Substitutions in a minibinder directed against MobC

The target is MobC, a plasmid mobilization relaxosome protein from Pseudonocardiaceae. Its sequence, which may represent a single domain, is: MTTTRRRERLDGERRTERTGPIDWAPSELAVIEAAADARGQASTTFIAKAALAVASGRYRVTADAEGHGFNAEQVALLRQAVEQQMHLRRLLANATGSLNQLAAGANSGNPPTAAALDAARQYLLNQIAENDRVTALLLDLVDPE

The site considered here is a largely helical surface on which leucines and alanines mingle with polar and charged residues. The starting minibinder has 63 residues: DILEEIAEYVRKNDNDDEVIEYLEEALEEEDDDFNKEYIKLLIKLHKFRRGAKKIKKIIEKLQ

Modelled complex:
């Protein structure tokens, strides 16, 4: 079993405080229970996580009565993008290590051309900047401030 | 020089999959340790470029 073990906040703080009961319309509760069930969560856990996500700015909730947050398909796309971004961060870290090895190899008597090393460094710097831009775009979608 | 030949091919070809395949084949045939590491670095950077394009397409779908 690999599920959550404790009711903790994002910062690892234990949940020791209670808010009072919340009344729902039957149709509201049905939607909430279905969403919690789809995620394998108790309804109270789902509610707490959703409220914290909104309060912390993780999801945008419009003031419009229609509530134009992300639908399930859009959330799946966002998840894919975040997972890909994490993969790309690891790829850039690996590339940085490779550049460092190239520089070290130049000192061991097998010198590269200065132009080849400079080109690789500039390309890596450009990709790091692009990674920052993509990260900012993703964060703006999730937590627009 | 082999690194110049590689750079020329990569500059002329905008298709990330073709560039990565070319680089992987060049890596397989290369014997020089420095050239191998340089080719490996280019593969990583072009894989990054390919992945970044995928993320941008996803962002476009969300807008």
């Amino acid at each position: 079993m690999t599920t959550t073990r404790r009711r903790e906040r994002l910062d690892g703080e234990r949940r020791t405080e209670r808010t009072g009961p919340i009344d729902w319309a039957p149709s509201e509760l049905a939607v909430i229970e279905a969403a919690a069930d789809a995620r394998g969560q108790a309804s109270t856990t789902f509610i707490a996580k959703a409220a914290l996500a909104v309060a912390s700015g993780r999801y945008r909730v419009t003031a419009d009565a229609e509530g134009h947050g992300f639908n399930a398909e859009q959330v799946a796309l966002l998840r894919q993008a975040v997972e890909q971004q994490m993969h790309l961060r690891r790829l850039l870290a690996n590339a940085t290590g490779s550049l460092n090895q190239l520089a070290a190899g130049a000192n061991s008597g097998n010198p590269p051309t200065a132009a080849a090393l400079d080109a690789a460094r500039q390309y890596l710097l450009n990709q790091i900047a692009e990674n920052d831009r993509v990260t900012a775009l993703l964060l703006d979608l999730v937590d627009p401030e | 020089d082999i690194l110049e030949e590689i750079a020329e091919y990569v500059r002329k070809n905008d298709n990330d999959d073709e560039v990565i395949e070319y680089l992987e084949e060049a890596l397989e045939e290369e014997d020089d340790d420095f050239n191998k590491e340089y080719i490996k670095l280019l593969i990583k950077l072009h894989k990054f470029r390919r992945g970044a394009k995928k993320i941008k397409k996803i962002i476009e779908k969300l807008q």

All structures and effects on binding described here come from computational prediction, and none has been measured. Each design is compared with the parent sequence, meaning the best sequence up to that point.

The first design, F34M/Y38I, replaces two aromatic residues in helix 3 of the starting binder, which has no reliable placement on MobC and thus no assignable contacts. The resulting binder is predicted to be looser than the parent sequence. Its placement is also uncertain, so contacts cannot explain the difference.

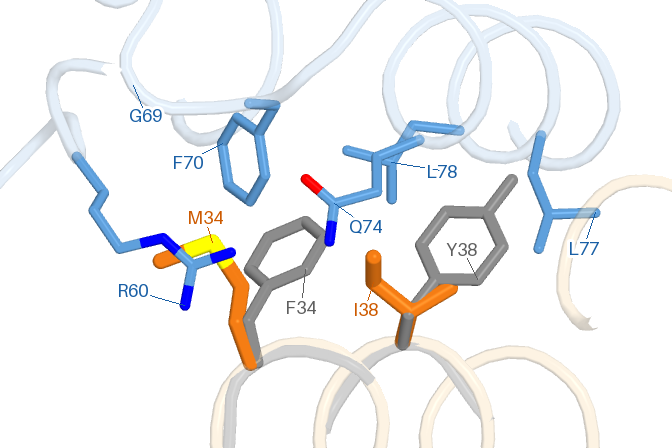
F34M/Y38I near target F70, Q74, L77 and L78, with the old binder laid onto the new pose, old side chains in gray, new ones in orange and target residues in blue. Here and below, any dashes link polar atoms that lie close in one sampled model; some don't hold up in repeat predictions, and the text doesn't count them.

A52N changes an alanine in helix 3, likewise without assignable contacts. Adding it should make binding far tighter, and it is carried forward. The binder now adopts a defined pose, with N52 hydrogen bonding to target Q127 and N131 and to the Q127 backbone, and resting against E130 and N131. An amide both donates and accepts hydrogen bonds, which probably lets it locate the helix on this polar patch as a methyl group cannot.

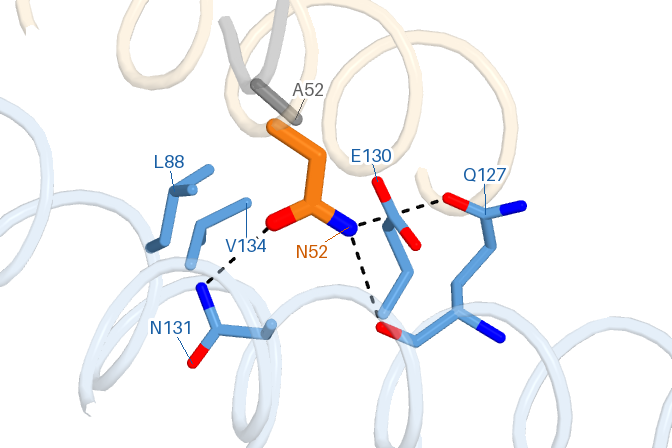
A52N beside target Q127, E130 and N131.

I58K replaces a helix 3 isoleucine that lies against target L77, Q80 and A81. When it is introduced, predicted binding is greatly weakened. No dependable pose remains, plausibly because a charged group is costly to bury on this mostly nonpolar surface.

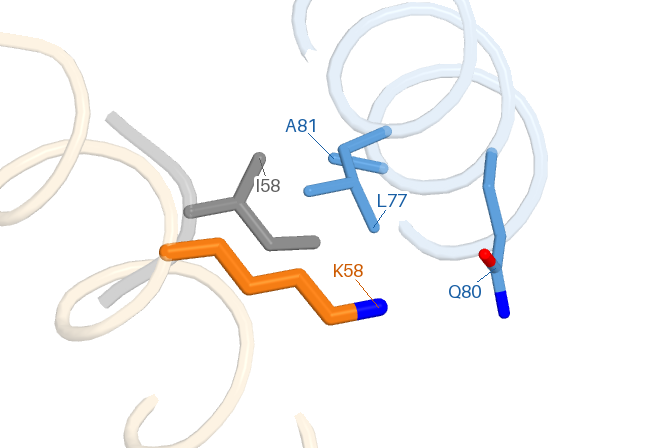
I58K beside target L77, Q80 and A81.

K61V/Q63W alters the binder's C-terminal end, where K61 in helix 3 contacts target L77 and the loop residue Q63 grazes target L141. Computed affinity afterwards stands far below that of the parent sequence. The binder can no longer be placed with confidence, and the effects of the two substitutions cannot be separated.

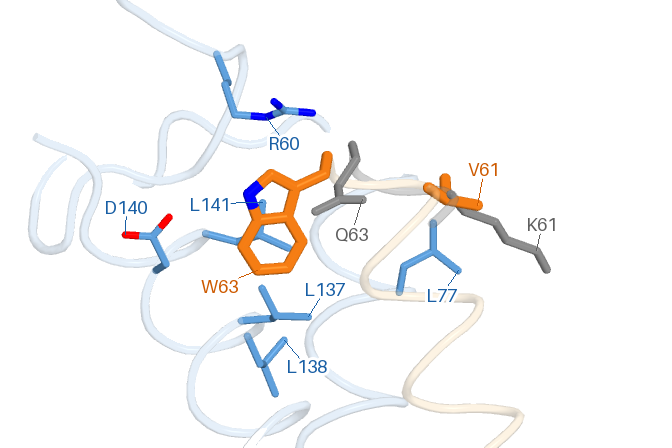
K61V/Q63W laid onto the earlier design's pose, near target L77, L137 and L141.

I55F enlarges a helix 3 residue nestled against target Q84, Q85 and V134. The resulting binder is predicted to be much looser than the parent sequence. Its pose becomes uncertain, suggesting that a rigid ring, although hydrophobic, does not fit the space that isoleucine fills.

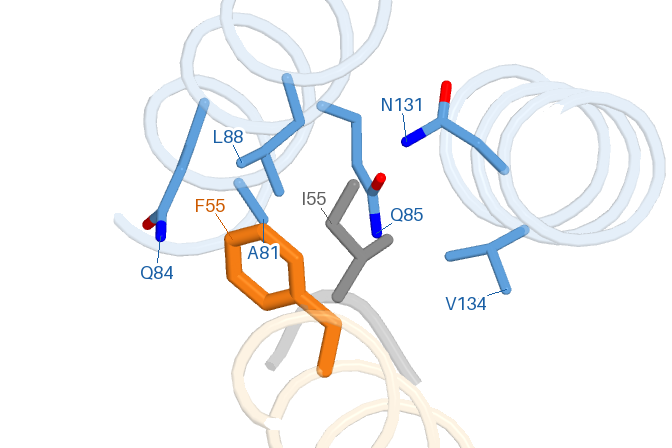
I55F among target Q84, Q85 and V134.

F34D puts an acid in place of the helix 3 phenylalanine that touches target L102, A106, T113 and L117. This should make binding about the same, and the parent sequence is retained. D34 contacts target N110 and hydrogen bonds to its backbone, while binder Y38 gains contact with target P112 and binder K54 leaves target Q84. The new interactions may offset the lost nonpolar packing.

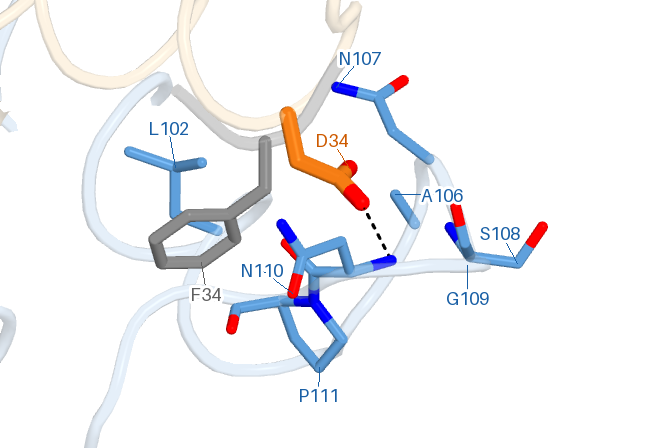
F34D near target L102, A106 and N110.

L62H changes a leucine at the end of helix 3 that meets target Q74, L77, L78 and L141. With histidine introduced, modelled binding is greatly weakened. The binder has no settled position, probably because a polar ring is a poor partner for this cluster of leucines.

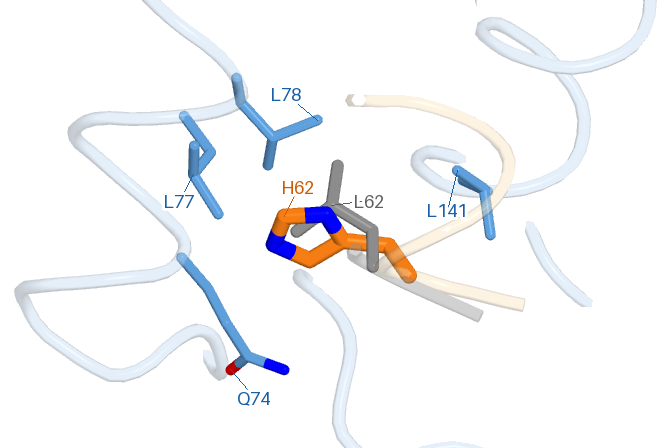
L62H laid onto the earlier design's pose, among target Q74, L77, L78 and L141.

Y38I/K56R changes two helix 3 residues. Y38 lies on target A116 and A120 and hydrogen bonds to the A116 backbone, while K56 forms a salt bridge with target E130 and touches V134. Predicted affinity falls far below that of the parent sequence, and no reliable pose is found. Since arginine preserves the charge, loss of the tyrosine is the likelier cause, although this pair does not isolate it.

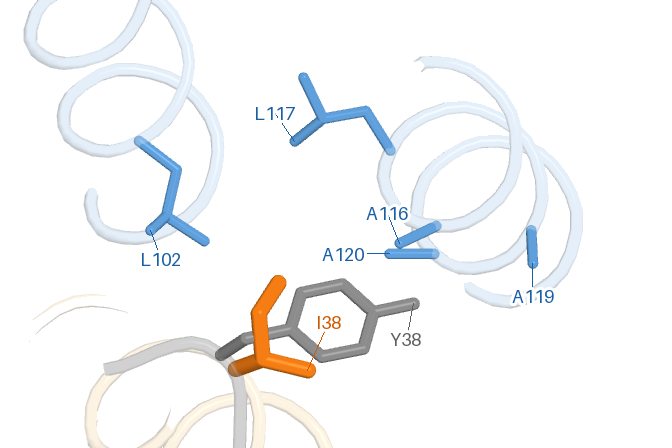
Y38I near target L102, A116 and A120.

I55P returns to the binder isoleucine that contacts target Q84, Q85 and V134. This binder is expected to be far looser than the parent sequence, and it lacks a trustworthy placement. Proline probably distorts the helix as well as removing packing. Together with I55F, the result suggests that this position needs a particular aliphatic shape.

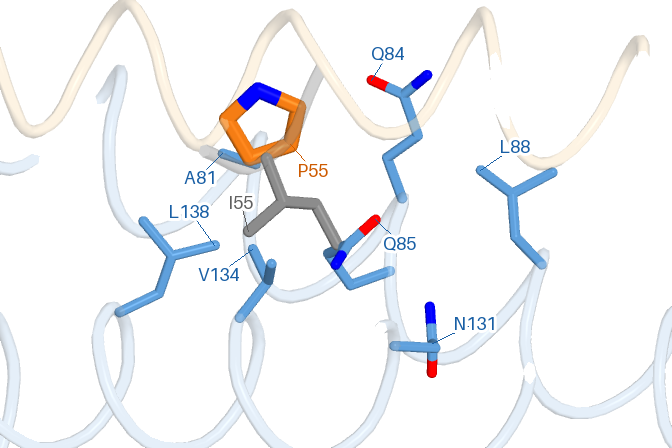
I55P among target Q84, Q85 and V134.

I59V shortens a helix 3 side chain that touches target V134, L137, L138 and L141. It should make little difference to binding, and it is not carried forward. V59 keeps contact with L137 and L138, which may be the part of the patch that matters most. The salt bridge from binder K56 to target E130 disappears, hinting that it is dispensable.

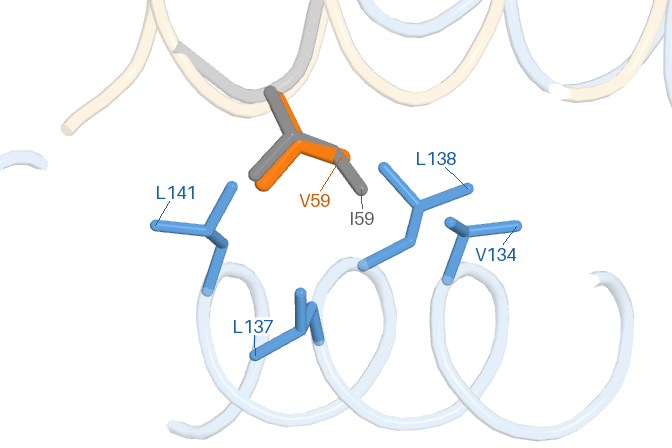
I59V beside target V134, L137, L138 and L141.

R11K exchanges basic residues in helix 1, where the arginine leans on target Y123. When it is introduced, predicted binding is essentially unchanged, and the parent sequence stays. K11 makes no persistent target contact, while binder I55 gains one with target L138. The arginine contact therefore appears minor or readily compensated.

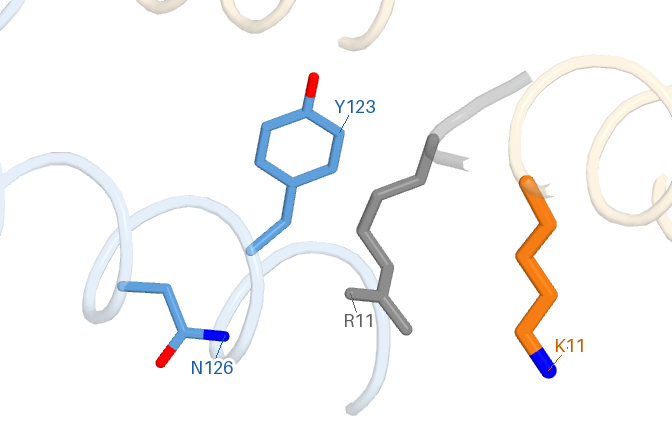
R11K near target Y123 and N126.

H46K replaces a helix 3 histidine that touches target Y123 and hydrogen bonds to it. Computed affinity stands above that of the parent sequence, and H46K joins A52N. K46 only brushes Y123, so the contacts do not explain the gain. The greater helix propensity of lysine is one possible contribution.

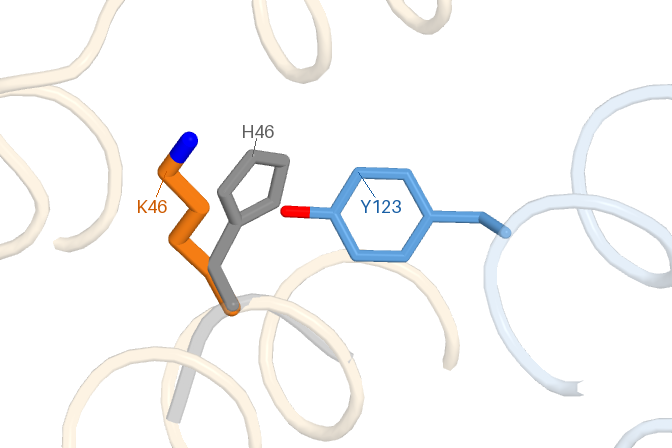
H46K beside target Y123.

N52D converts the binder amide that hydrogen bonds to target Q127 and N131 into a carboxylate. The resulting binder is predicted to be far looser than the parent sequence, and its pose is unresolved. Aspartate has nearly the same shape, but its side chain cannot donate hydrogen bonds and brings negative charge near target E130. Alanine also lacks a side-chain donor, so donation may be what distinguishes asparagine here.

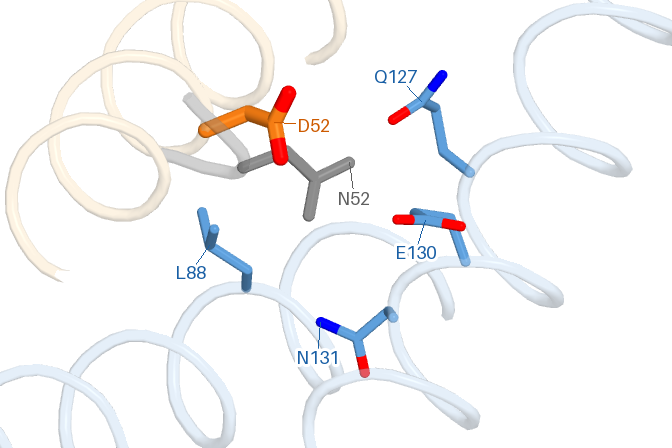
N52D beside target Q127, E130 and N131.

G51W places a bulky ring in helix 3 where glycine only skims target Q84 and L88. Adding it should make binding much weaker. W51 does press against both residues, but binder N52 loses its hydrogen bonds to target Q127, and binder K44 loses contact with target L91. The indole probably wedges the helix away from its neighbouring partners.

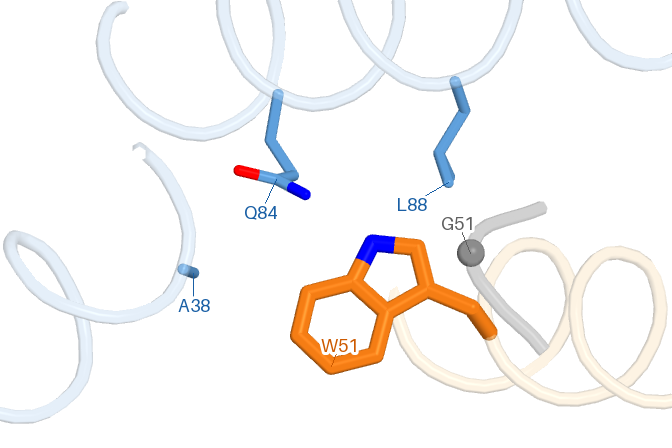
G51W near target Q84 and L88.

V10G removes a helix 1 side chain that rests on target Y123. When it is introduced, modelled binding is weakened. G10 has no lasting target contact, binder R11 also leaves Y123, and binder Y38 loses both its hydrogen bond to the target A116 backbone and its packing with A120. These wider losses suggest that valine helps hold helices 1 and 3 in position.

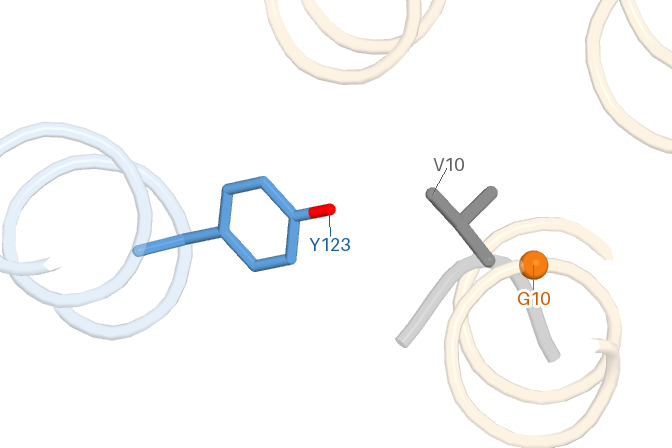
V10G beside target Y123.

F48H/K56E alters helix 3 on either side of N52. F48 contacts target L88, L91, L92, Q127 and N131, while K56 pairs with target E130 and touches V134. Predicted affinity stands above that of the parent sequence, and both substitutions are kept. H48 retains those contacts except L91 and adds hydrogen bonds to Q127 and N131. E56 still touches V134 and forms a salt bridge with target R133.

Nearby, the backbone of binder R49 gains a hydrogen bond to target Q127. Binder N52 trades its bonds to Q127 for one to the target E130 backbone and contact with V134, and binder L45 leaves target A120. Histidine plausibly suits this boundary between leucines and amides, and glutamate the adjacent arginine, but neither can be credited alone.

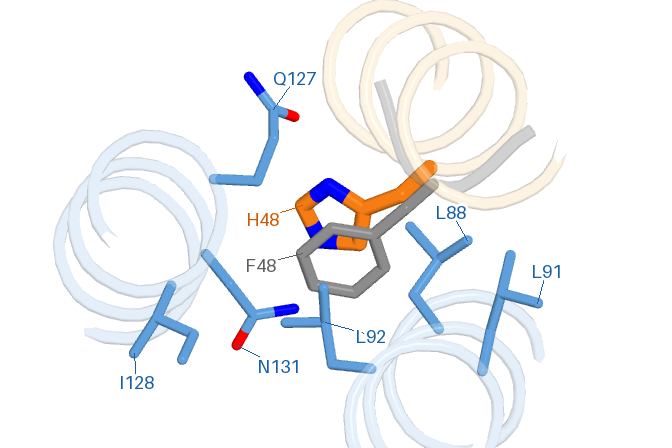
F48H among target L88, L91, L92, Q127 and N131.

Y38V shrinks the binder tyrosine that now contacts target L102, A116 and A120 and hydrogen bonds to the A116 backbone. The resulting binder is expected to be far looser than the parent sequence. V38 reaches only L102, binder V10 and R11 leave target Y123, and binder N52 loses its bond to the target E130 backbone. The reach and hydroxyl of tyrosine seem to secure this end of the interface, consistent with both designs containing Y38I.

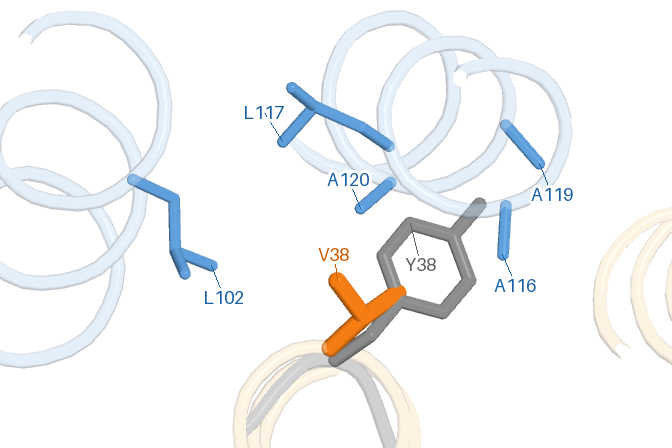
Y38V near target L102, A116 and A120.

The best design overall is H46K/F48H/A52N/K56E, which has a confidently modelled interface and is predicted to bind far more tightly than the starting binder. Its sequence is: DILEEIAEYVRKNDNDDEVIEYLEEALEEEDDDFNKEYIKLLIKLKKHRRGNKKIEKIIEKLQ

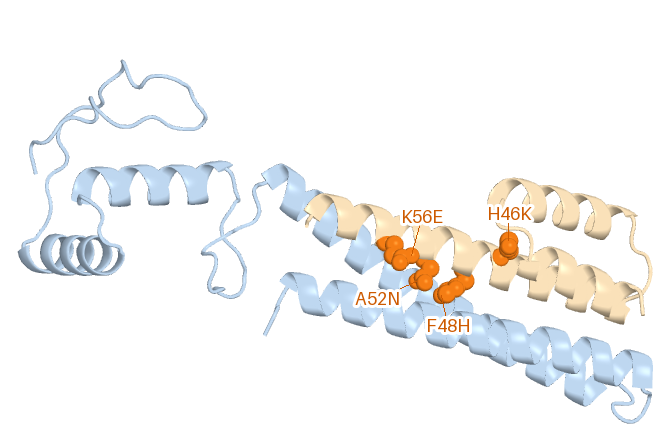
The whole final complex, with the target in pale blue, the binder in pale orange and the side chains of H46K/F48H/A52N/K56E as orange spheres.

The predictions favor a binder whose helix 3 carries the interface, with a polar centre between largely nonpolar ends. Toward its C terminus, aliphatic I55, I58 and L62 cover the target surface around L77, A81, V134 and L141, while position 59 accepts isoleucine or valine. At the other end, binder Y38 supplies a ring and a hydrogen bond at target A116, supported by binder V10 against target Y123. In the centre, the clearest preference is a neutral amide at binder position 52, facing target Q127, E130 and N131. Binder H48 and E56 are favored as a pair, and lysine is preferred to histidine at 46, whereas positions 11 and 34 tolerate lysine and aspartate respectively. The predictions argue against bulk at binder position 51, an acid at 52, phenylalanine or proline at 55, charged or polar groups at 58 and 62, smaller side chains at 10 and 38, and the combination K61V/Q63W.